A nanobody against the helical surface of an HPt domain

The target was an HPt (histidine phosphotransfer) domain-containing protein from Flavobacteriaceae, possibly represented by just one of its domains. The binder was a nanobody of 112 residues.

Target sequence: MDLSFLEKFTGGDPLKMKKYIALYLDTATVLFNSIGEGIAAEDWEKVCANVHSLKPQITYMGLTNLSELLLKIEEKSKVQDTYSINEIFEQALVVHRQSKQVLEGYLET

Starting nanobody: EVQLVESGGGLVQAGGSLRLSCVASGIDISFHIMAWYRQPPGNERDWVATILLGTTDYADSVKGRFTVSRDNAKNTLYLQMNSLEPEDTATYYCWDGFSQIWGQGTLVTVSS

The site lay on the target's helices and combined aromatic and aliphatic residues (Phe5, Phe9, Tyr20, Leu23, Pro56, Tyr60) with polar ones (Lys16, Lys19, Thr27, His52, Ser53, Gln57, Thr59). Residues are numbered sequentially along each chain, not by an antibody scheme. Binding was never measured, and every structure and effect described here is a computed prediction. Each mutant was made from, and compared with, the current lead, the best design up to that point.

The F31I variant was predicted to bind the target worse than the starting design. In the binder's CDR1, Phe31 had rested against the target's His52 and Ser53, with a backbone hydrogen bond to Gln57. Isoleucine kept the position hydrophobic but replaced a flat ring with a smaller, branched group. The mutant could not be placed reliably on the target, so the cause was unclear.

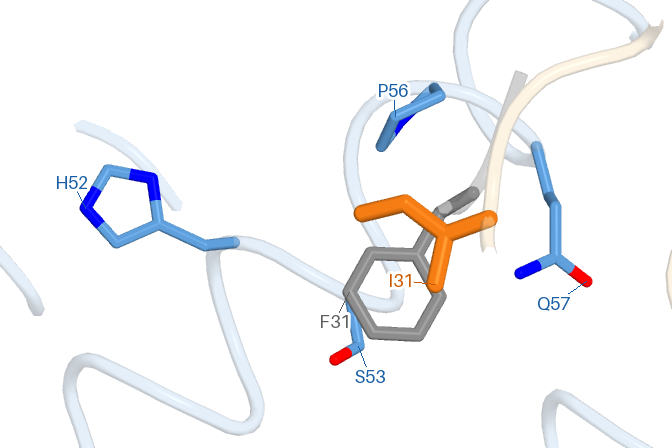
F31I near target His52, Ser53, Pro56 and Gln57, with the old side chain gray, the new one orange and the target's residues blue. Throughout, dashed lines are the polar contacts of just the one model drawn; the text follows the consensus of the predictions, so the two can differ.

F31I with H32P seemed to diminish predicted affinity sharply. The binder's His32 had lain against the target's Pro56. Proline restricts the backbone and lacks an amide hydrogen, so it may have distorted a loop whose neighboring residues made backbone hydrogen bonds to the target. No dependable pose emerged to confirm this.

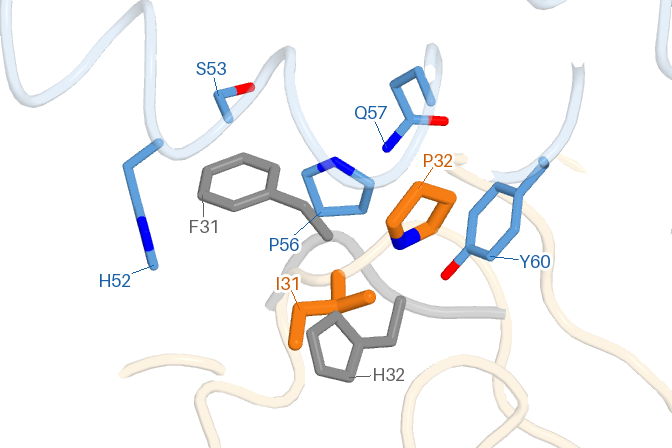
F31I and H32P laid onto the earlier design's pose, near target His52, Ser53, Pro56, Gln57 and Tyr60.

With T55I and D57S in CDR2, modelled affinity fell far below that of the current lead. The binder's Thr55 had only grazed the target's Lys19 and Leu23, whereas Asp57 had formed a salt bridge with Lys16. Serine cannot supply that negative charge, a plausible cost, but the pose was uncertain and the two mutations could not be judged separately.

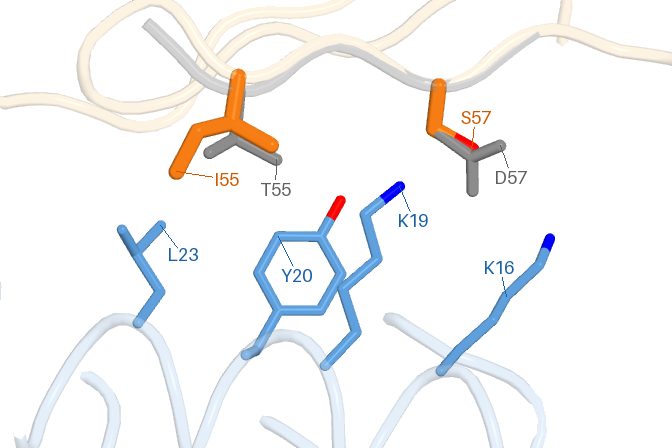
T55I and D57S laid onto the earlier design's pose, near target Lys16, Lys19, Tyr20 and Leu23.

The CDR3 pair G97T and F98D was predicted to underperform the current lead by a wide margin. The binder's Gly97 had brushed the target's Phe5 and Tyr60, and Phe98 had covered Pro56, Thr59 and Tyr60. Aspartate would put a charge against that largely nonpolar patch, and threonine would add bulk where there had been no side chain. Either might explain why the mutant found no clear placement.

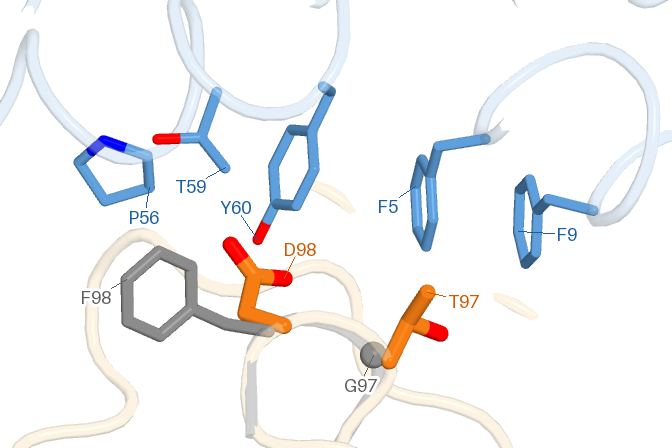
G97T and F98D laid onto the earlier design's pose, near target Phe5, Phe9, Pro56, Thr59 and Tyr60.

There was reason to expect that F31L with G97R made binding much weaker. Leucine removed the ring that had met the target's His52 and Ser53, while arginine brought a long, charged chain to a position beside Phe5 and Tyr60. Crowding there was conceivable, but without a trustworthy model of the complex neither mutation could be singled out.

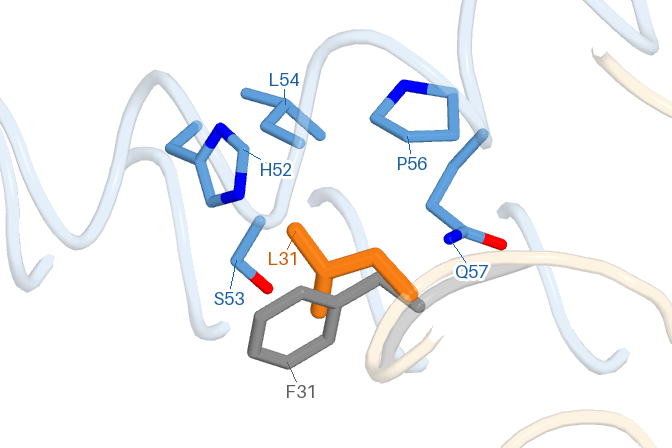
F31L laid onto the earlier design's pose, near target His52, Ser53, Pro56 and Gln57.

The variant carrying F31M and L52M was also predicted to bind far worse. The binder's Leu52, in CDR2, had sat against the target's Tyr20 and Leu23. Methionine is hydrophobic but more flexible than the residues it replaced, so greasiness alone was apparently not enough. The binding mode was again unresolved, and the starting design remained the current lead.

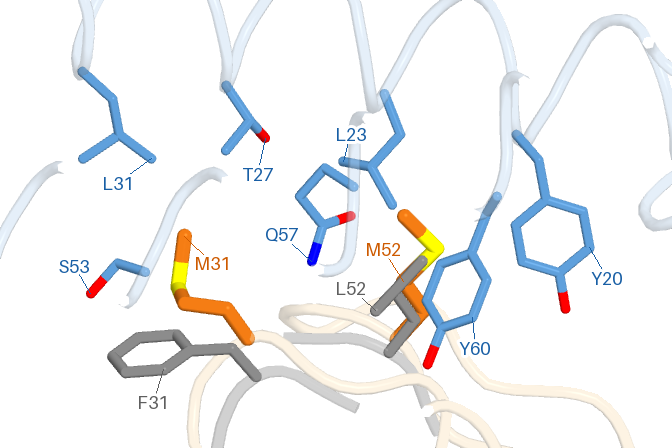
F31M and L52M near target Tyr20, Leu23, Ser53, Gln57 and Tyr60.

H32Y with I33L, both in CDR1, seemed to enhance predicted affinity. Tyr32 lay on the target's Pro56, as histidine had. Leu33 kept isoleucine's contacts with Phe5, Phe9 and Tyr60, including the backbone hydrogen bond to Tyr60. Elsewhere, the binder's Asp28 lost its hydrogen bond to the target's His52. These contacts did not explain the gain, although a broader ring on the proline or a differently branched chain among the aromatics may have fitted more closely. Both mutations were carried forward in the new lead.

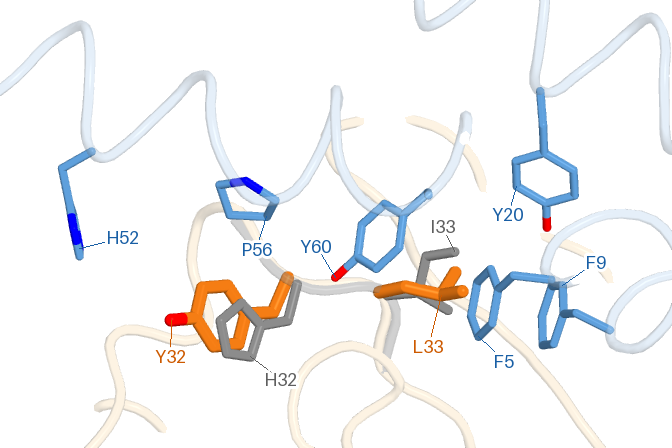
H32Y and I33L near target Phe5, Phe9, Tyr20, Pro56 and Tyr60.

With L53E on the binder, computed affinity decreased steeply relative to the current lead. Leu53, in CDR2, had packed against the target's Leu23 and Thr27, and the mutant had no convincing pose. Glutamate probably suited this spot poorly, since it would have to shed water beside residues that offered no opposite charge.

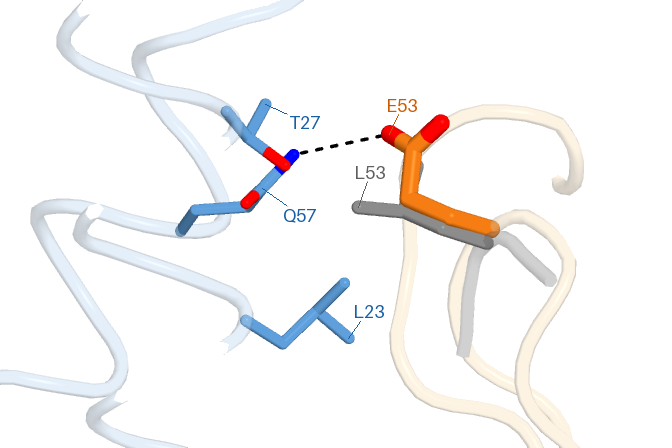
L53E near target Leu23, Thr27 and Gln57.

The combination of Y32G and L52Y was predicted to underperform the current lead heavily. Glycine gave up the ring on the target's Pro56 and merely skimmed Tyr60. Tyr52 retained the contacts that Leu52 now made with Tyr20, Leu23 and Tyr60, and added packing and a hydrogen bond with Gln57. The binder's Thr55 also reached the target's Leu23, and its Gln100 reached Phe5. Extra contacts thus did not guarantee a better design. An uncovered Pro56 or a looser CDR1 may have outweighed them, though the tyrosine could also have been at fault.

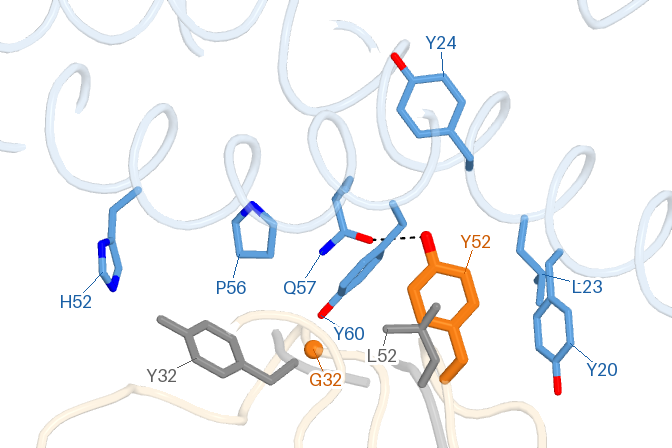
Y32G and L52Y near target Tyr20, Leu23, Pro56, Gln57 and Tyr60.

T50K with F98W could be expected to make binding much weaker. The binder's Thr50, in CDR2, had touched the target's Phe9, an unpromising partner for the charged tip of a lysine. Tryptophan preserved aromatic character at position 98 but may have been too large for the patch of Pro56, Thr59 and Tyr60. The complex was too uncertain to distinguish these explanations.

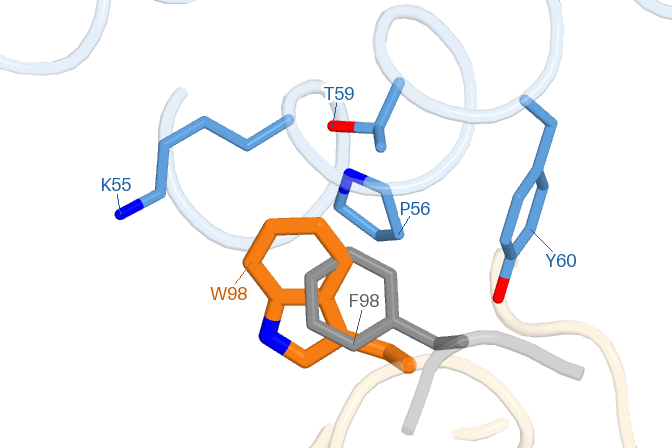
F98W near target Lys55, Pro56, Thr59 and Tyr60.

The F31I variant, now made alongside Tyr32 and Leu33, was predicted to bind better and became the current lead. In this background Phe31 had packed only on the target's Ser53. Ile31 contacted His52, Ser53 and Pro56 and kept the backbone hydrogen bond to Gln57. Farther away, the binder's framework residue Trp47 settled against the target's Lys16, and Asp57 gained a salt bridge with Lys19. The same mutation had been unfavorable in the starting design, which suggested that the altered neighbors positioned the loop so that the branched side chain could fit.

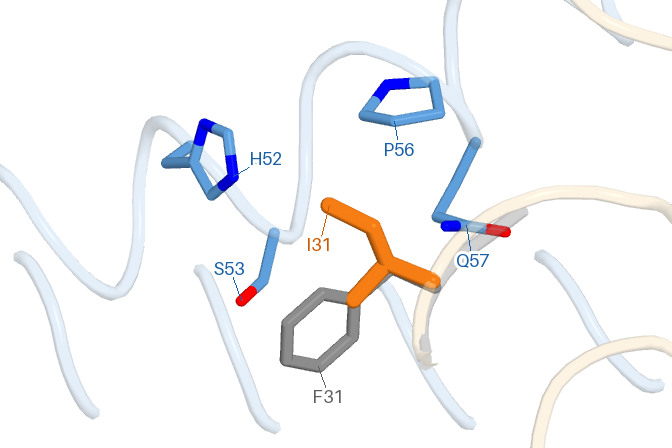
F31I near target His52, Ser53, Pro56 and Gln57.

F98M seemed to leave predicted affinity intact, and the lead was unchanged. Methionine covered the target's Pro56, Thr59 and Tyr60 as phenylalanine had. The binder's Asp28 regained its hydrogen bond to the target's His52, while Leu52 lost touch with Tyr60. The patch apparently accepted a nonpolar side chain of similar size without requiring a ring.

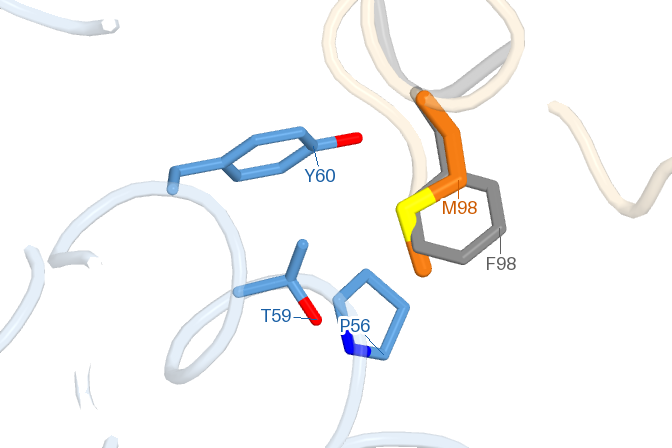
F98M near target Pro56, Thr59 and Tyr60.

With F98Y, modelled affinity roughly matched that of the current lead, which was retained. Tyrosine occupied the same patch, and its hydroxyl made no evident new hydrogen bond. The binder's Leu33 lost contact with the target's Phe5 at no apparent overall cost.

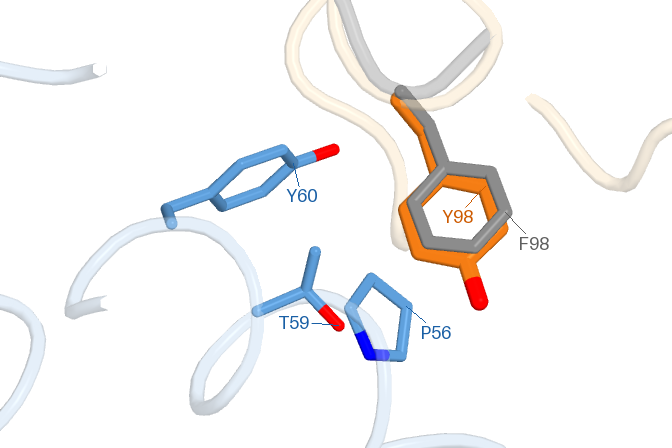
F98Y near target Pro56, Thr59 and Tyr60.

The pair L52G and F98K was predicted to fall far short of the current lead. Leu52 had contacted the target's Tyr20, Leu23 and Tyr60, but glycine scarcely reached Tyr20. Lys98 made no stable contact in place of the ring on Pro56, Thr59 and Tyr60. The binder's Ile31 lost Ser53 and its hydrogen bond to Gln57, and Leu33 lost Phe5. Instead, binder Ala35 packed on the target's Phe9, while Tyr37 and Trp47 formed hydrogen bonds to the backbone of Lys8 and Phe9, respectively. Deprived of both hydrophobic side chains, the nanobody appeared to have shifted onto its framework.

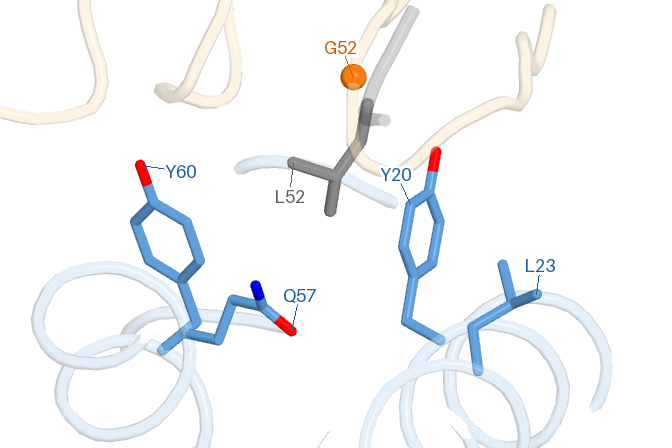
L52G near target Tyr20, Leu23, Gln57 and Tyr60.

There was reason to expect that T55F with F98Y made binding stronger, and this mutant became the current lead. Where Thr55 had only grazed the target's Lys19 and Leu23, Phe55 packed on both and on Tyr20. Tyr98 kept the contacts of Phe98. Around them, the binder's Thr50 gained Tyr20 and Gln100 gained Phe5, while Leu52 withdrew from Tyr20 and Tyr60, and Leu53 from Leu23. Because F98Y alone had been neutral, the gain probably came from Phe55, alone or in concert with Tyr98. Its ring plausibly suited a surface formed by leucine, tyrosine and the nonpolar stem of lysine.

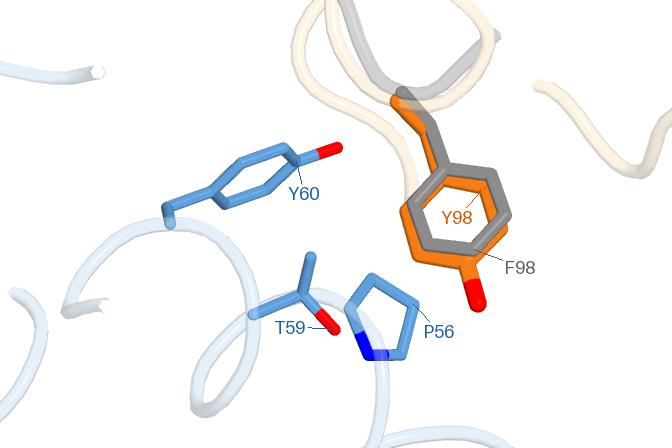
F98Y near target Pro56, Thr59 and Tyr60.

The S30K variant showed neither gain nor loss in predicted binding and was not kept. Neither serine nor lysine at this CDR1 position engaged the target consistently, so the added charge presumably stayed in solvent. The binder's Leu52 recovered its contact with the target's Tyr60 without noticeable benefit.

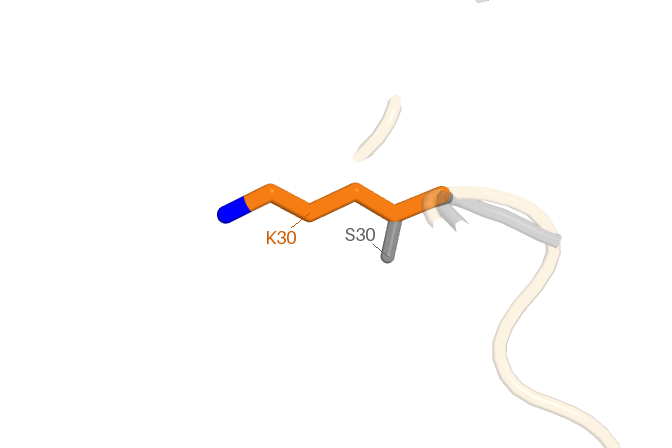
S30K, with no target residue close enough to be drawn.

S30K with S99N likewise seemed to leave predicted affinity intact, and the lead stood. Position 99, in CDR3, made no lasting contact as either serine or asparagine. Exchanging polar residues that did not engage the target apparently mattered little.

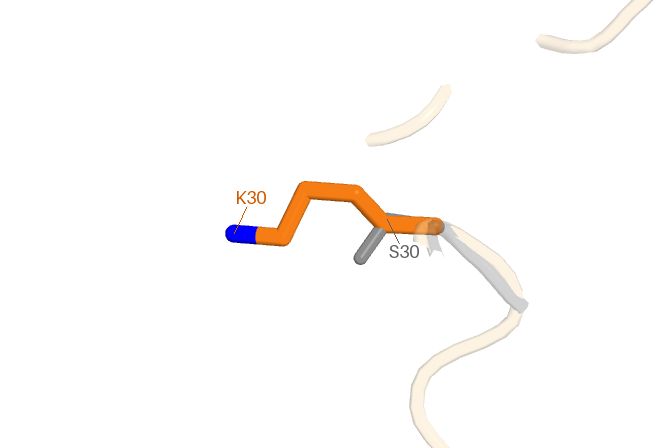
S30K, shown for the double mutant, with no target residue close enough to be drawn.

The best design overall carried F31I, H32Y, I33L, T55F and F98Y. It was predicted to bind far better than the starting nanobody, and its interface was modelled with confidence.

Final nanobody: EVQLVESGGGLVQAGGSLRLSCVASGIDISIYLMAWYRQPPGNERDWVATILLGFTDYADSVKGRFTVSRDNAKNTLYLQMNSLEPEDTATYYCWDGYSQIWGQGTLVTVSS

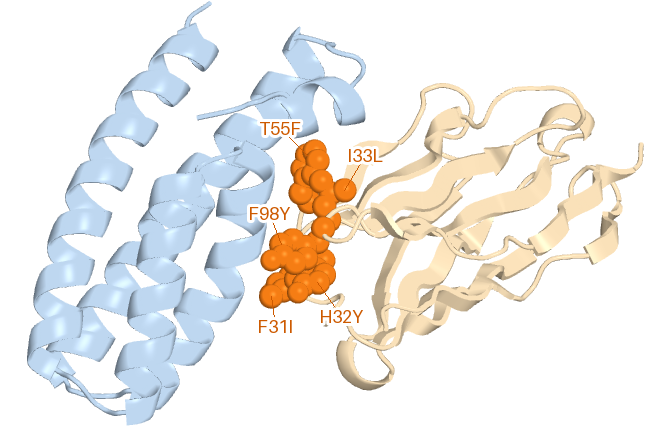
The whole final complex, with the target pale blue, the binder pale orange and the side chains that differ from the start as orange spheres.

The predictions favored broad, closely fitted hydrophobic coverage of this target. In the binder's CDR1, that meant a branched Ile31 against the target's His52, Ser53 and Pro56, provided it was accompanied by an aromatic Tyr32 on Pro56 and an aliphatic Leu33 among Phe9, Tyr20 and Tyr60. Backbone hydrogen bonds from this loop to Gln57 and Tyr60 persisted from start to finish. In CDR2, they favored the ring of Phe55 over the target's Lys19, Tyr20 and Leu23, with leucines retained at 52 and 53, a small Thr50 by Phe9, and an acidic Asp57 paired with Lys19. In CDR3, position 98 accepted phenylalanine, tyrosine or methionine over Pro56, Thr59 and Tyr60. The binder's Trp95 on Phe5 and Phe9, and Trp47 on Lys16, also contributed contacts but were never varied, while positions 30 and 99 tolerated the polar replacements tried.

The predictions disfavored charge against nonpolar surface, most clearly glutamate at binder position 53. Mutants with a charged residue at 50 or 98, a side chain at 97, proline or glycine at 32, a replacement for Leu52 or serine at 57 also fared poorly, but each carried a second mutation, so these are cautions rather than rules.